Reshaping a minibinder against a YncE family protein

A phenylalanine sits in a loop just before the last strand of our target, a bacterial YncE family protein. Our starting minibinder lays its own strand along that one and rests a helix on the neighbouring surface.

Here is the target: MFVNLEDSSAVQVLDTRTLKPVARWPLWPGTEPTGLAIDRERHRLFAVCADSLMIVMDSENGRVIASLPIGRGVDAAGFDPATRRAYSSNGVGSLTVVQEESPDSIRVLENVATQPGARTMALDEKSHRVLLVSANFGPPPAPTPERPHPRGPVLPGSFVLLVYGE

And here is the starting binder: MAFEIYNIDKVFDEIFEILEKYSKRGPHKKRDKKFRRLLRSHLDVPDSEIDALIDLIIAEYEWRYRRQ

Computed backbone of the complex, before any changes:
């Protein structure tokens, strides 16, 4: 079992039965990972990191296979075993599509324009489509001790479903 | 490669009312059934995508309206 350690910029490996740590693998040059996806068949981890890198890592030994440019504001990662595509949803307003051509040849296929704030994504492995829901917000109100990071109102007409794929 | 955009603003008020009514207590089976019916009436996407959308919309609502 694999878990991102954001503060350590590493992947923690856990024994699936005991949940005890068995290894910790650095993600350098990636820092502060958020999303993590796996290709179980080819033993590849895809960690999306706050420094705008996707780190591709061997899930058996922790060797960094690739460091790929993605967008800013990363949140989620996905992997579709049928297409062997990995995904990074970037809050700046893009979806990075990565193609696993072989276990050792992984490249950015494209960056698709989405919408600023479109971070949360779902991958449907039956349709092979990536789904994002997003809205835009107006200016936030002044912070208070009870609400130090208040949200702005949702802008009318800004709620969208974004579907990538065929 | 295709990228499709669906405006869901029309159904948003109904989604919001359902979330407010059911998210306060109890099991969410009835909520999810209402969501599925509502989404199917406005979107022509496979059933597996409807199910993924229910979870996605709930997560986005919780993140944006209730937890921040």
């Amino acid at each position: 079992m694999f878990v991102n350690l954001e503060d350590s910029s590493a992947v923690q490996v856990l024994d699936t039965r005991t949940l005890k740590p068995v290894a910790r693998w650095p993600l350098w040059p990636g820092t502060e990972p958020t999303g993590l996806a796996i290709d179980r068949e080819r033993h590849r981890l895809f960690a999306v990191c706050a420094d705008s890198l996707m780190i591709v890592m061997d899930s058996e030994n922790g060797r960094v296979i690739a460091s790929l440019p993605i967008g800013r504001g990363v949140d989620a990662a996905g992997f579709d075993p049928a297409t062997r595509r990995a995904y990074s949803s970037n809050g700046v307003g893009s979806l990075t599509v990565v193609q696993e051509e072989s276990p050792d040849s992984i490249r950015v296929l494209e960056n698709v324009a989405t919408q600023p704030g479109a971070r949360t994504m779902a991958l449907d492995e039956k349709s092979h489509r990536v789904l994002l829901v997003s809205a835009n917000f107006g200016p936030p109100p002044a912070p208070t001790p009870e609400r130090p990071h208040p949200r702005g109102p949702v802008l009318p007409g800004s709620f969208v479903l974004l579907v990538y794929g065929e | 490669m295709a990228f499709e955009i669906y405006n869901i603003d029309k159904v948003f008020d109904e989604i919001f009312e359902i979330l407010e009514k059911y998210s306060k207590r109890g099991p969410h089976k009835k909520r999810d059934k209402k969501f599925r019916r509502l989404l199917r009436s406005h979107l022509d996407v496979p059933d597996s995508e409807i199910d993924a959308l229910i979870d996605l919309i709930i997560a986005e609502y919780e993140w944006r309206y209730r937890r921040q």

That phenylalanine is Phe159. The binder ends at residue 68, so every higher number belongs to the target. All structures and outcomes here come from computer prediction, with nothing measured at the bench. Each mutant is built on the best design so far, the incumbent, and compared with it.

We begin with L43Q/E49S/A52F/E60Q. Leu43, in a loop, and Ala52, in the third helix, only graze the target. On that helix, Glu49 forms a salt bridge with Arg129, and Glu60 hydrogen-bonds to Thr120. Computed binding goes down. The mutant has no reliable pose, so we can only suspect the loss of those carboxylates.

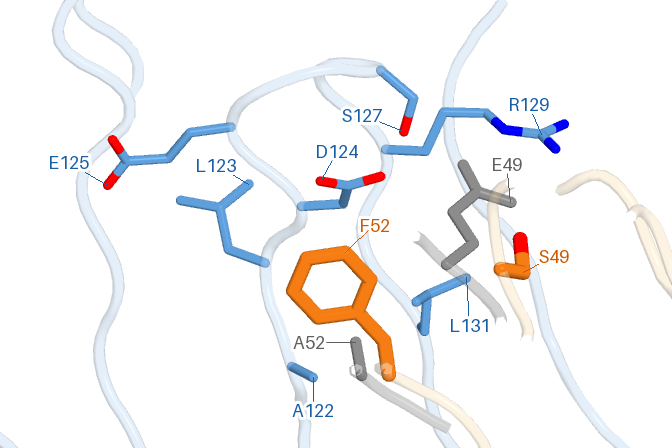
E49S and A52F, laid onto the earlier pose near Ala122, Asp124 and Arg129, with old side chains gray, new ones orange and target residues blue. Only one of the repeated predictions is pictured each time, with dashes for its possible hydrogen bonds; the discussion ignores those that don't recur across predictions.

Next comes E4F/D9K/F12V/V45E. Glu4, on the strand, pairs with Arg129, which Val45 brushes; Asp9 bonds to the Gly157 backbone, and Phe12, in the first helix, lies against Phe159. This combination is predicted to impair binding severely. Again the placement is too uncertain to explain why.

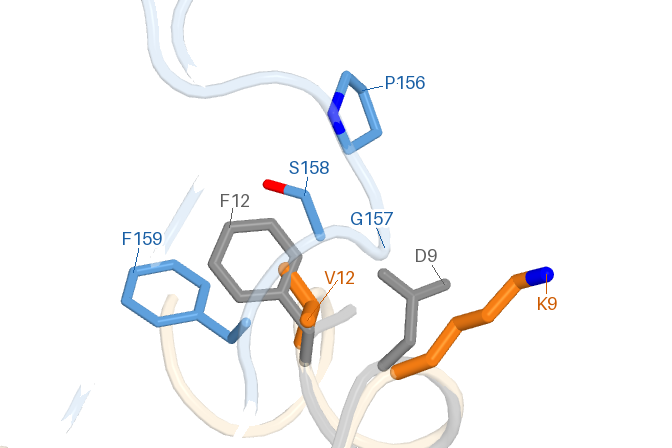
D9K and F12V beside the target loop from Pro156 to Phe159.

In I8L/R64Y, we change Ile8, which follows the strand and touches Phe159 and Val160, and Arg64, which rests on Phe137 from the third helix. Computed binding rises sharply, giving us a new incumbent. Leu8 keeps the backbone hydrogen bond and packing with Phe159, while Tyr64 reaches both Phe137 and Arg151. An aromatic ring plausibly suits that pair better than another positive charge, though either substitution could be responsible.

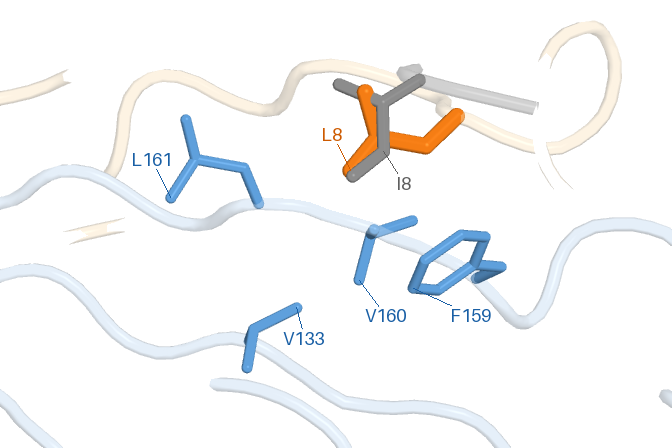
I8L beside Phe159, Val160 and Leu161.

A2K/A59K replaces alanines that skim the target, Ala2 near Val163 and Ala59 near Thr120. Predicted binding is essentially unchanged. Neither lysine finds a firm partner, which probably explains the indifference.

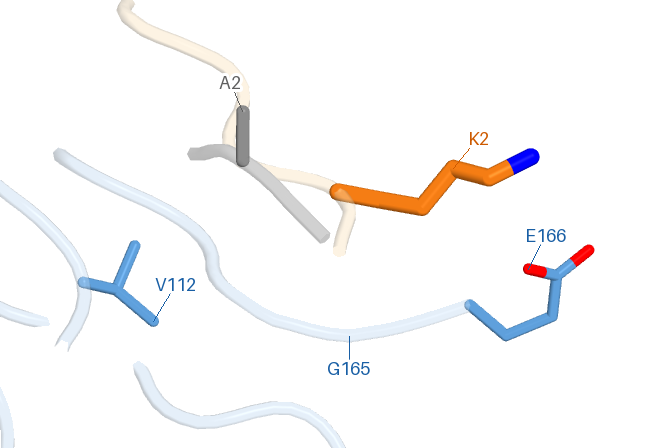
A2K near Val112, Gly165 and Glu166.

With L8M/D9N we return to the binder loop, where Leu8 packs against Phe159 and Asp9 bonds to the Gly157 and Phe159 backbone. In silico, it ties with the incumbent. Met8 extends to Val160 and Leu161, and Asn9 adds a bond to Ser158, so extra contacts need not bring a gain.

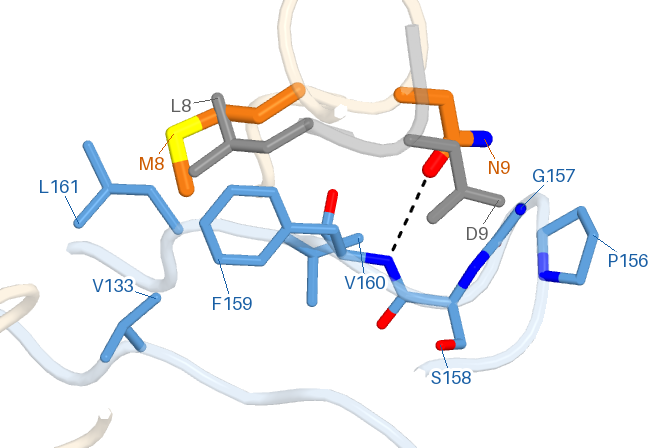
L8M and D9N along Pro156 to Leu161.

A52L/L53A swaps neighbours in the third helix. Ala52 scarcely reaches Ala122 and Leu131, while Leu53 contacts Val133 and Leu161. The swap is predicted to improve binding, and we keep it. Leu52 now covers Ala122 and Asp124, Ala53 retains Leu161, and Ile57 meets Phe159. Moving the bulk may let the helix sit more snugly.

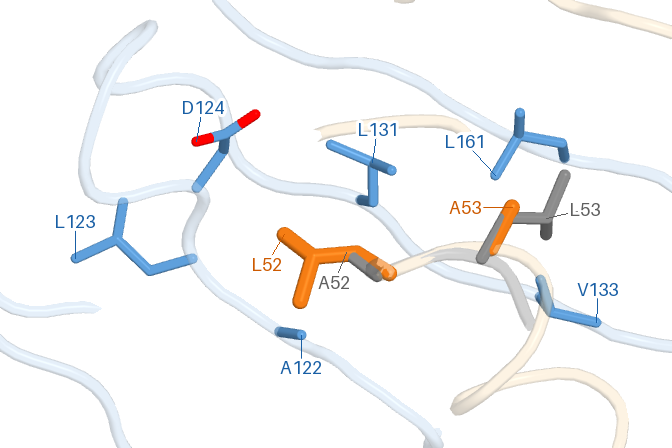
A52L and L53A facing Ala122, Asp124, Val133 and Leu161.

Now consider M1L/Y6P/L8A/L43I. Met1 lies over Tyr164, Leu8 against Phe159 and Leu43 against Leu161; Tyr6 pairs its backbone with Leu161 and packs there and on Val163. Computed binding plunges. Pro6 loses steady contact, Ala8 loses its backbone bond, and the strand shifts register, with Phe3 now bonding to Leu161. Proline has no amide hydrogen to donate, making it a likely culprit.

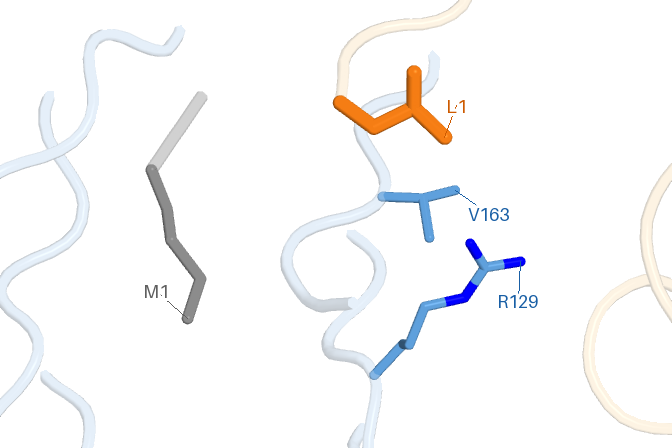
M1L near Arg129 and Val163, with the old binder laid onto the new pose.

Y6M/L8A revisits Tyr6, against Leu161 and Val163, and Leu8, against Phe159. It underperforms in silico by a wide margin. Both positions keep their backbone bonds and partners, so the contacts offer no explanation. Smaller side chains may simply bury less hydrophobic surface.

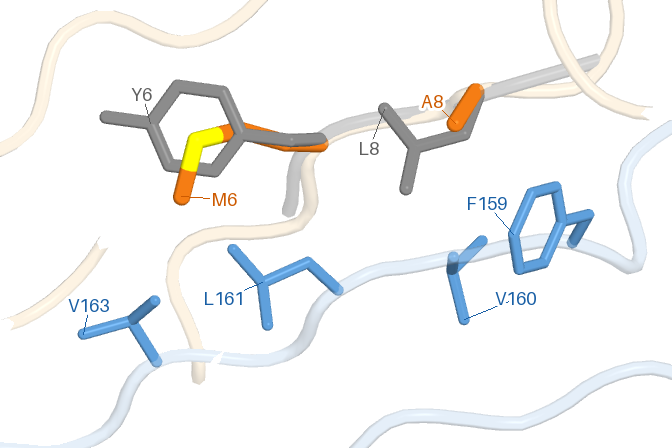
Y6M and L8A along Phe159, Leu161 and Val163.

F3G/I5V/L56Y/Y64S spans the interface. Phe3 nestles among Val112, Leu162 and Tyr164, and Ile5 touches Val160 and Leu162. Leu56 covers Thr120 to Ala122 and Leu131 to Val133, while Tyr64 lies on Phe137 and Arg151. The mutant is predicted to impair binding greatly. Val5 keeps its partners, but Gly3 hardly engages, Ser64 lets go, and Tyr56 loses Ala122, Leu131 and Leu132. The damage may well be shared.

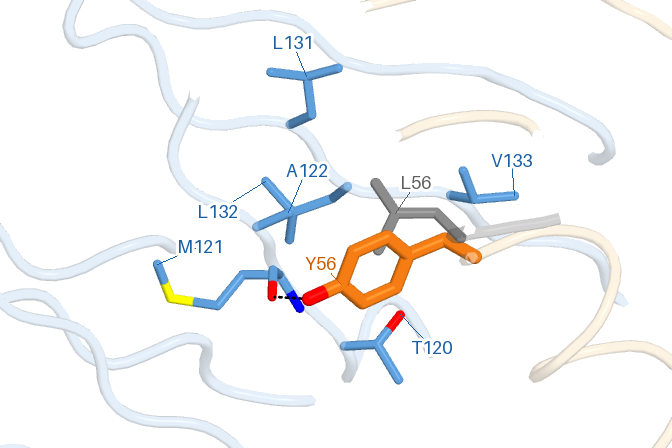
L56Y over Thr120 to Ala122 and Leu131 to Val133.

E4I/E49D alters both salt bridges to Arg129; Glu49 also bonds to Ser127 and sits near Asp124. Computed binding falls. Ile4 keeps its backbone bond to Val163 but gives up the bridge, whereas Asp49 retains its partners. The lost bridge could matter, or the shorter acid could sit less comfortably beside negative Asp124.

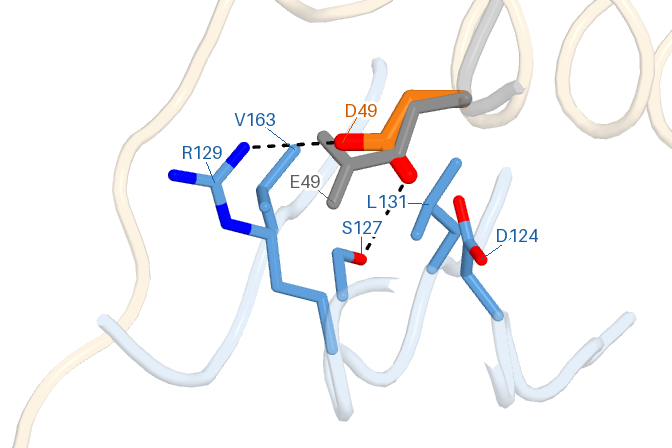
E49D among Asp124, Ser127, Arg129 and Leu131.

L43F/A53I changes Leu43 and Ala53, which both touch Leu161. Here the prediction is for much weaker binding. Phe43 loses its hold, Ile53 still meets Leu161, and Asp9 drops its bond to Phe159. Crowding is a reasonable guess, consistent with the earlier gain when position 53 shrank.

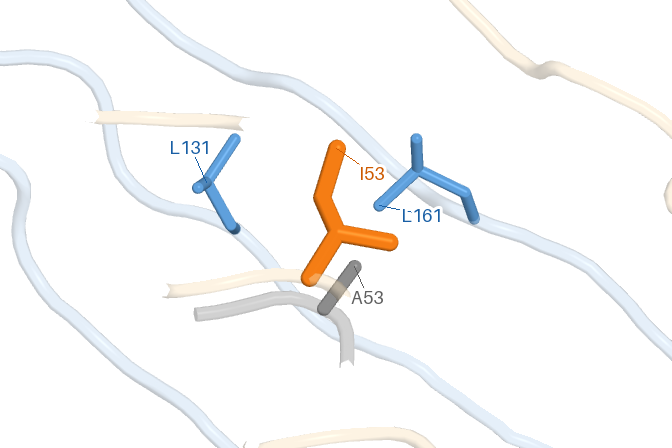
A53I beside Leu131 and Leu161.

Take F3L/E4L/Y6K/E49M, which replaces Phe3 near Leu162 and Tyr164, Tyr6 on Leu161 and Val163, and both glutamates at Arg129. The mutant underperforms in silico. Leu3 and Leu4 make only glancing contact, Lys6 keeps just its backbone bond, and Met49 trades polar bonds for packing. Lysine seems ill suited to a hydrophobic patch, but it is not tested alone.

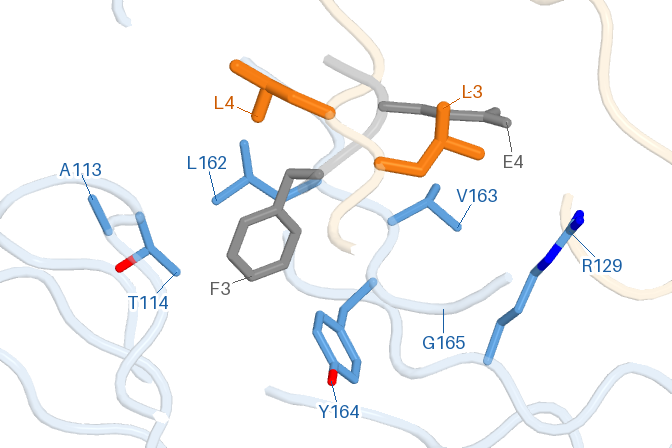
F3L and E4L near Arg129 and Leu162 to Tyr164.

M1L/I57Q changes Met1, on Tyr164 to Glu166, and Ile57, on Val133 and Phe159. Computed binding holds steady. Leu1 keeps only Tyr164 and Gln57 only Val133, suggesting that the lost contacts contribute little.

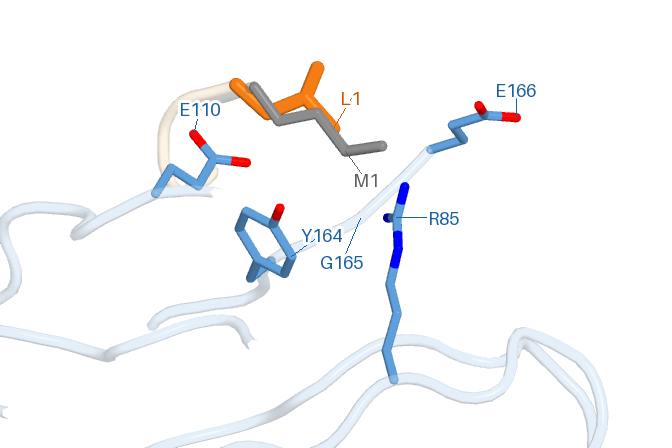
M1L near Glu110 and Tyr164 to Glu166.

Then we have F3Q/E4I/I5V/F12A. Phe3 fills its niche by Leu162 and Tyr164, Glu4 pairs with Arg129, Ile5 contacts Val160 and Leu162, and Phe12 touches Phe137, Arg151, Val154 and Phe159. Computed binding goes up, and this becomes the incumbent. Gln3 hydrogen-bonds to Tyr164, Ile4 keeps the backbone pairing and Val5 its packing. Ala12 stays on Val154 and Phe159, while Phe16 gains Phe137 and Val154, perhaps using the vacated room. Evidently this design can spare both Phe3 and Glu4, which turns suspicion toward E49D in the earlier pair.

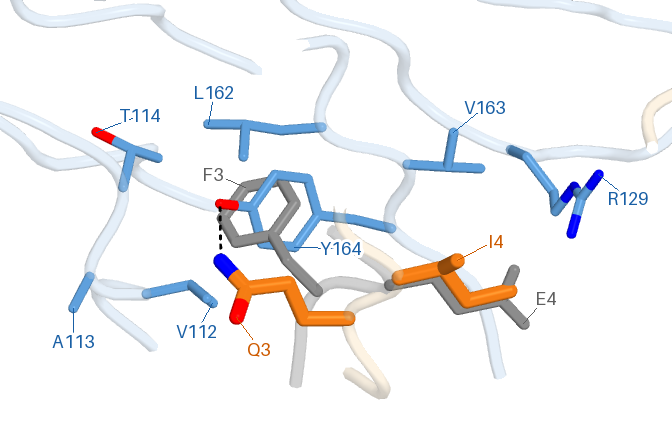
F3Q and E4I beside Arg129 and Leu162 to Tyr164.

In I4M/L8F/F16Q/V45I, the outgoing residues are Ile4, paired with Val163; Leu8, on Phe159; Phe16, against Phe137, Arg151, Val154 and Phe159; and Val45, grazing Arg129. Together the substitutions are predicted to impair binding. Met4 keeps the pairing, and Phe8 and Ile45 reach Leu161, but Gln16 only brushes Arg151 and Gly152. Losing the ring at 16 is a plausible cause.

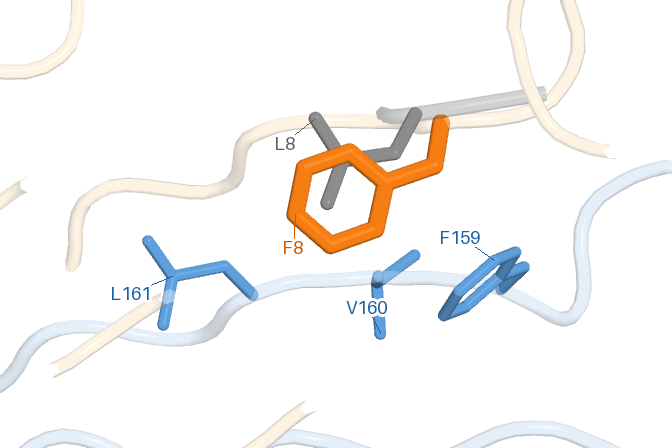
L8F against Phe159, Val160 and Leu161.

E17D/Y61W changes helix residues that have no lasting contact with the target. The computed result is a draw. Asp17 forms a salt bridge with Arg151, and Trp61 meets Phe137 and Arg151. Backbone contacts lost from Asp9 and Tyr65 may offset these gains.

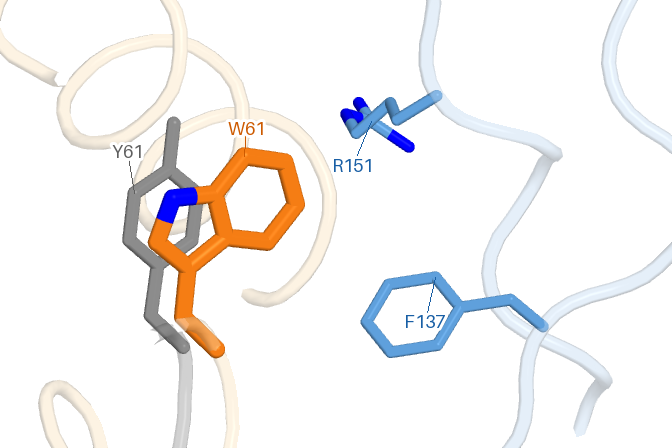
Y61W beside Phe137 and Arg151.

I57A/Y61W changes the same unengaged tyrosine along with Ile57, which packs against Val133 and Phe159. Predicted binding stays level. Trp61 again finds Phe137 and Arg151, while Ala57 nearly loses touch. As with glutamine, position 57 appears forgiving.

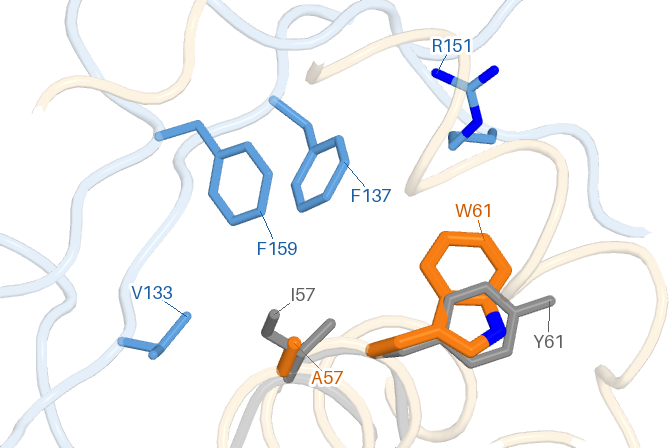
I57A and Y61W near Val133, Phe137, Arg151 and Phe159.

A2T/I4R/Y6F/I15F alters Ala2, Ile4 and Tyr6, whose backbones pair with Gly165, Val163 and Leu161, and Ile15, which touches Phe159. In silico, we see no real difference. The pairing survives, even with Arg4 near positive Arg129, and Phe15 disengages. Phe6 packs as tyrosine did, so the hydroxyl looks dispensable.

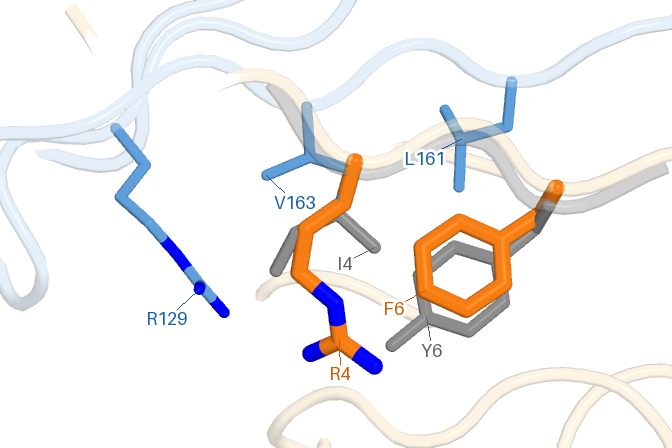
I4R and Y6F near Arg129, Leu161 and Val163.

The best design overall therefore carries F3Q/E4I/I5V/I8L/F12A/A52L/L53A/R64Y. Its interface is confidently modelled, and it far outperforms the start in silico.

Its sequence is: MAQIVYNLDKVADEIFEILEKYSKRGPHKKRDKKFRRLLRSHLDVPDSEIDLAIDLIIAEYEWYYRRQ

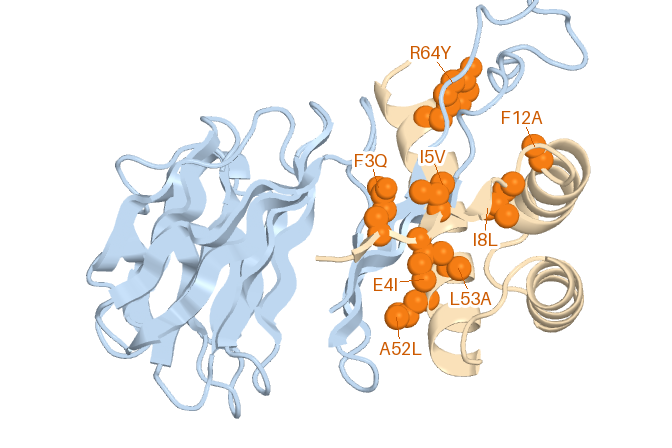
The final complex, target pale blue and binder pale orange, with side chains that differ from the start as orange spheres.

So what does this target want? Most substitutions come in groups, so the evidence for any single position is tentative. The predictions favor an unbroken binder strand paired with the target from Phe159 to Gly165, with an aromatic ring at 6 over Leu161 and Val163, and leucine or methionine at 8 against Phe159. Positions 2 and 4 seem to contribute mainly their backbones.

On the third helix, they favor glutamate at 49 for Ser127 and Arg129, leucines at 52 and 56 on the surface around Ala122, and a small residue at 53. Around Phe137 and Arg151, they favor aromatic rings at 16 and 64, with alanine at 12 leaving room.

The same predictions argue against proline in the strand, lysine at 6, alanine at 8, bulk at 53, tyrosine at 56, and replacing Leu43 or Glu49. Extra contacts from positions 17 and 61 bring no computed gain in the combinations tried.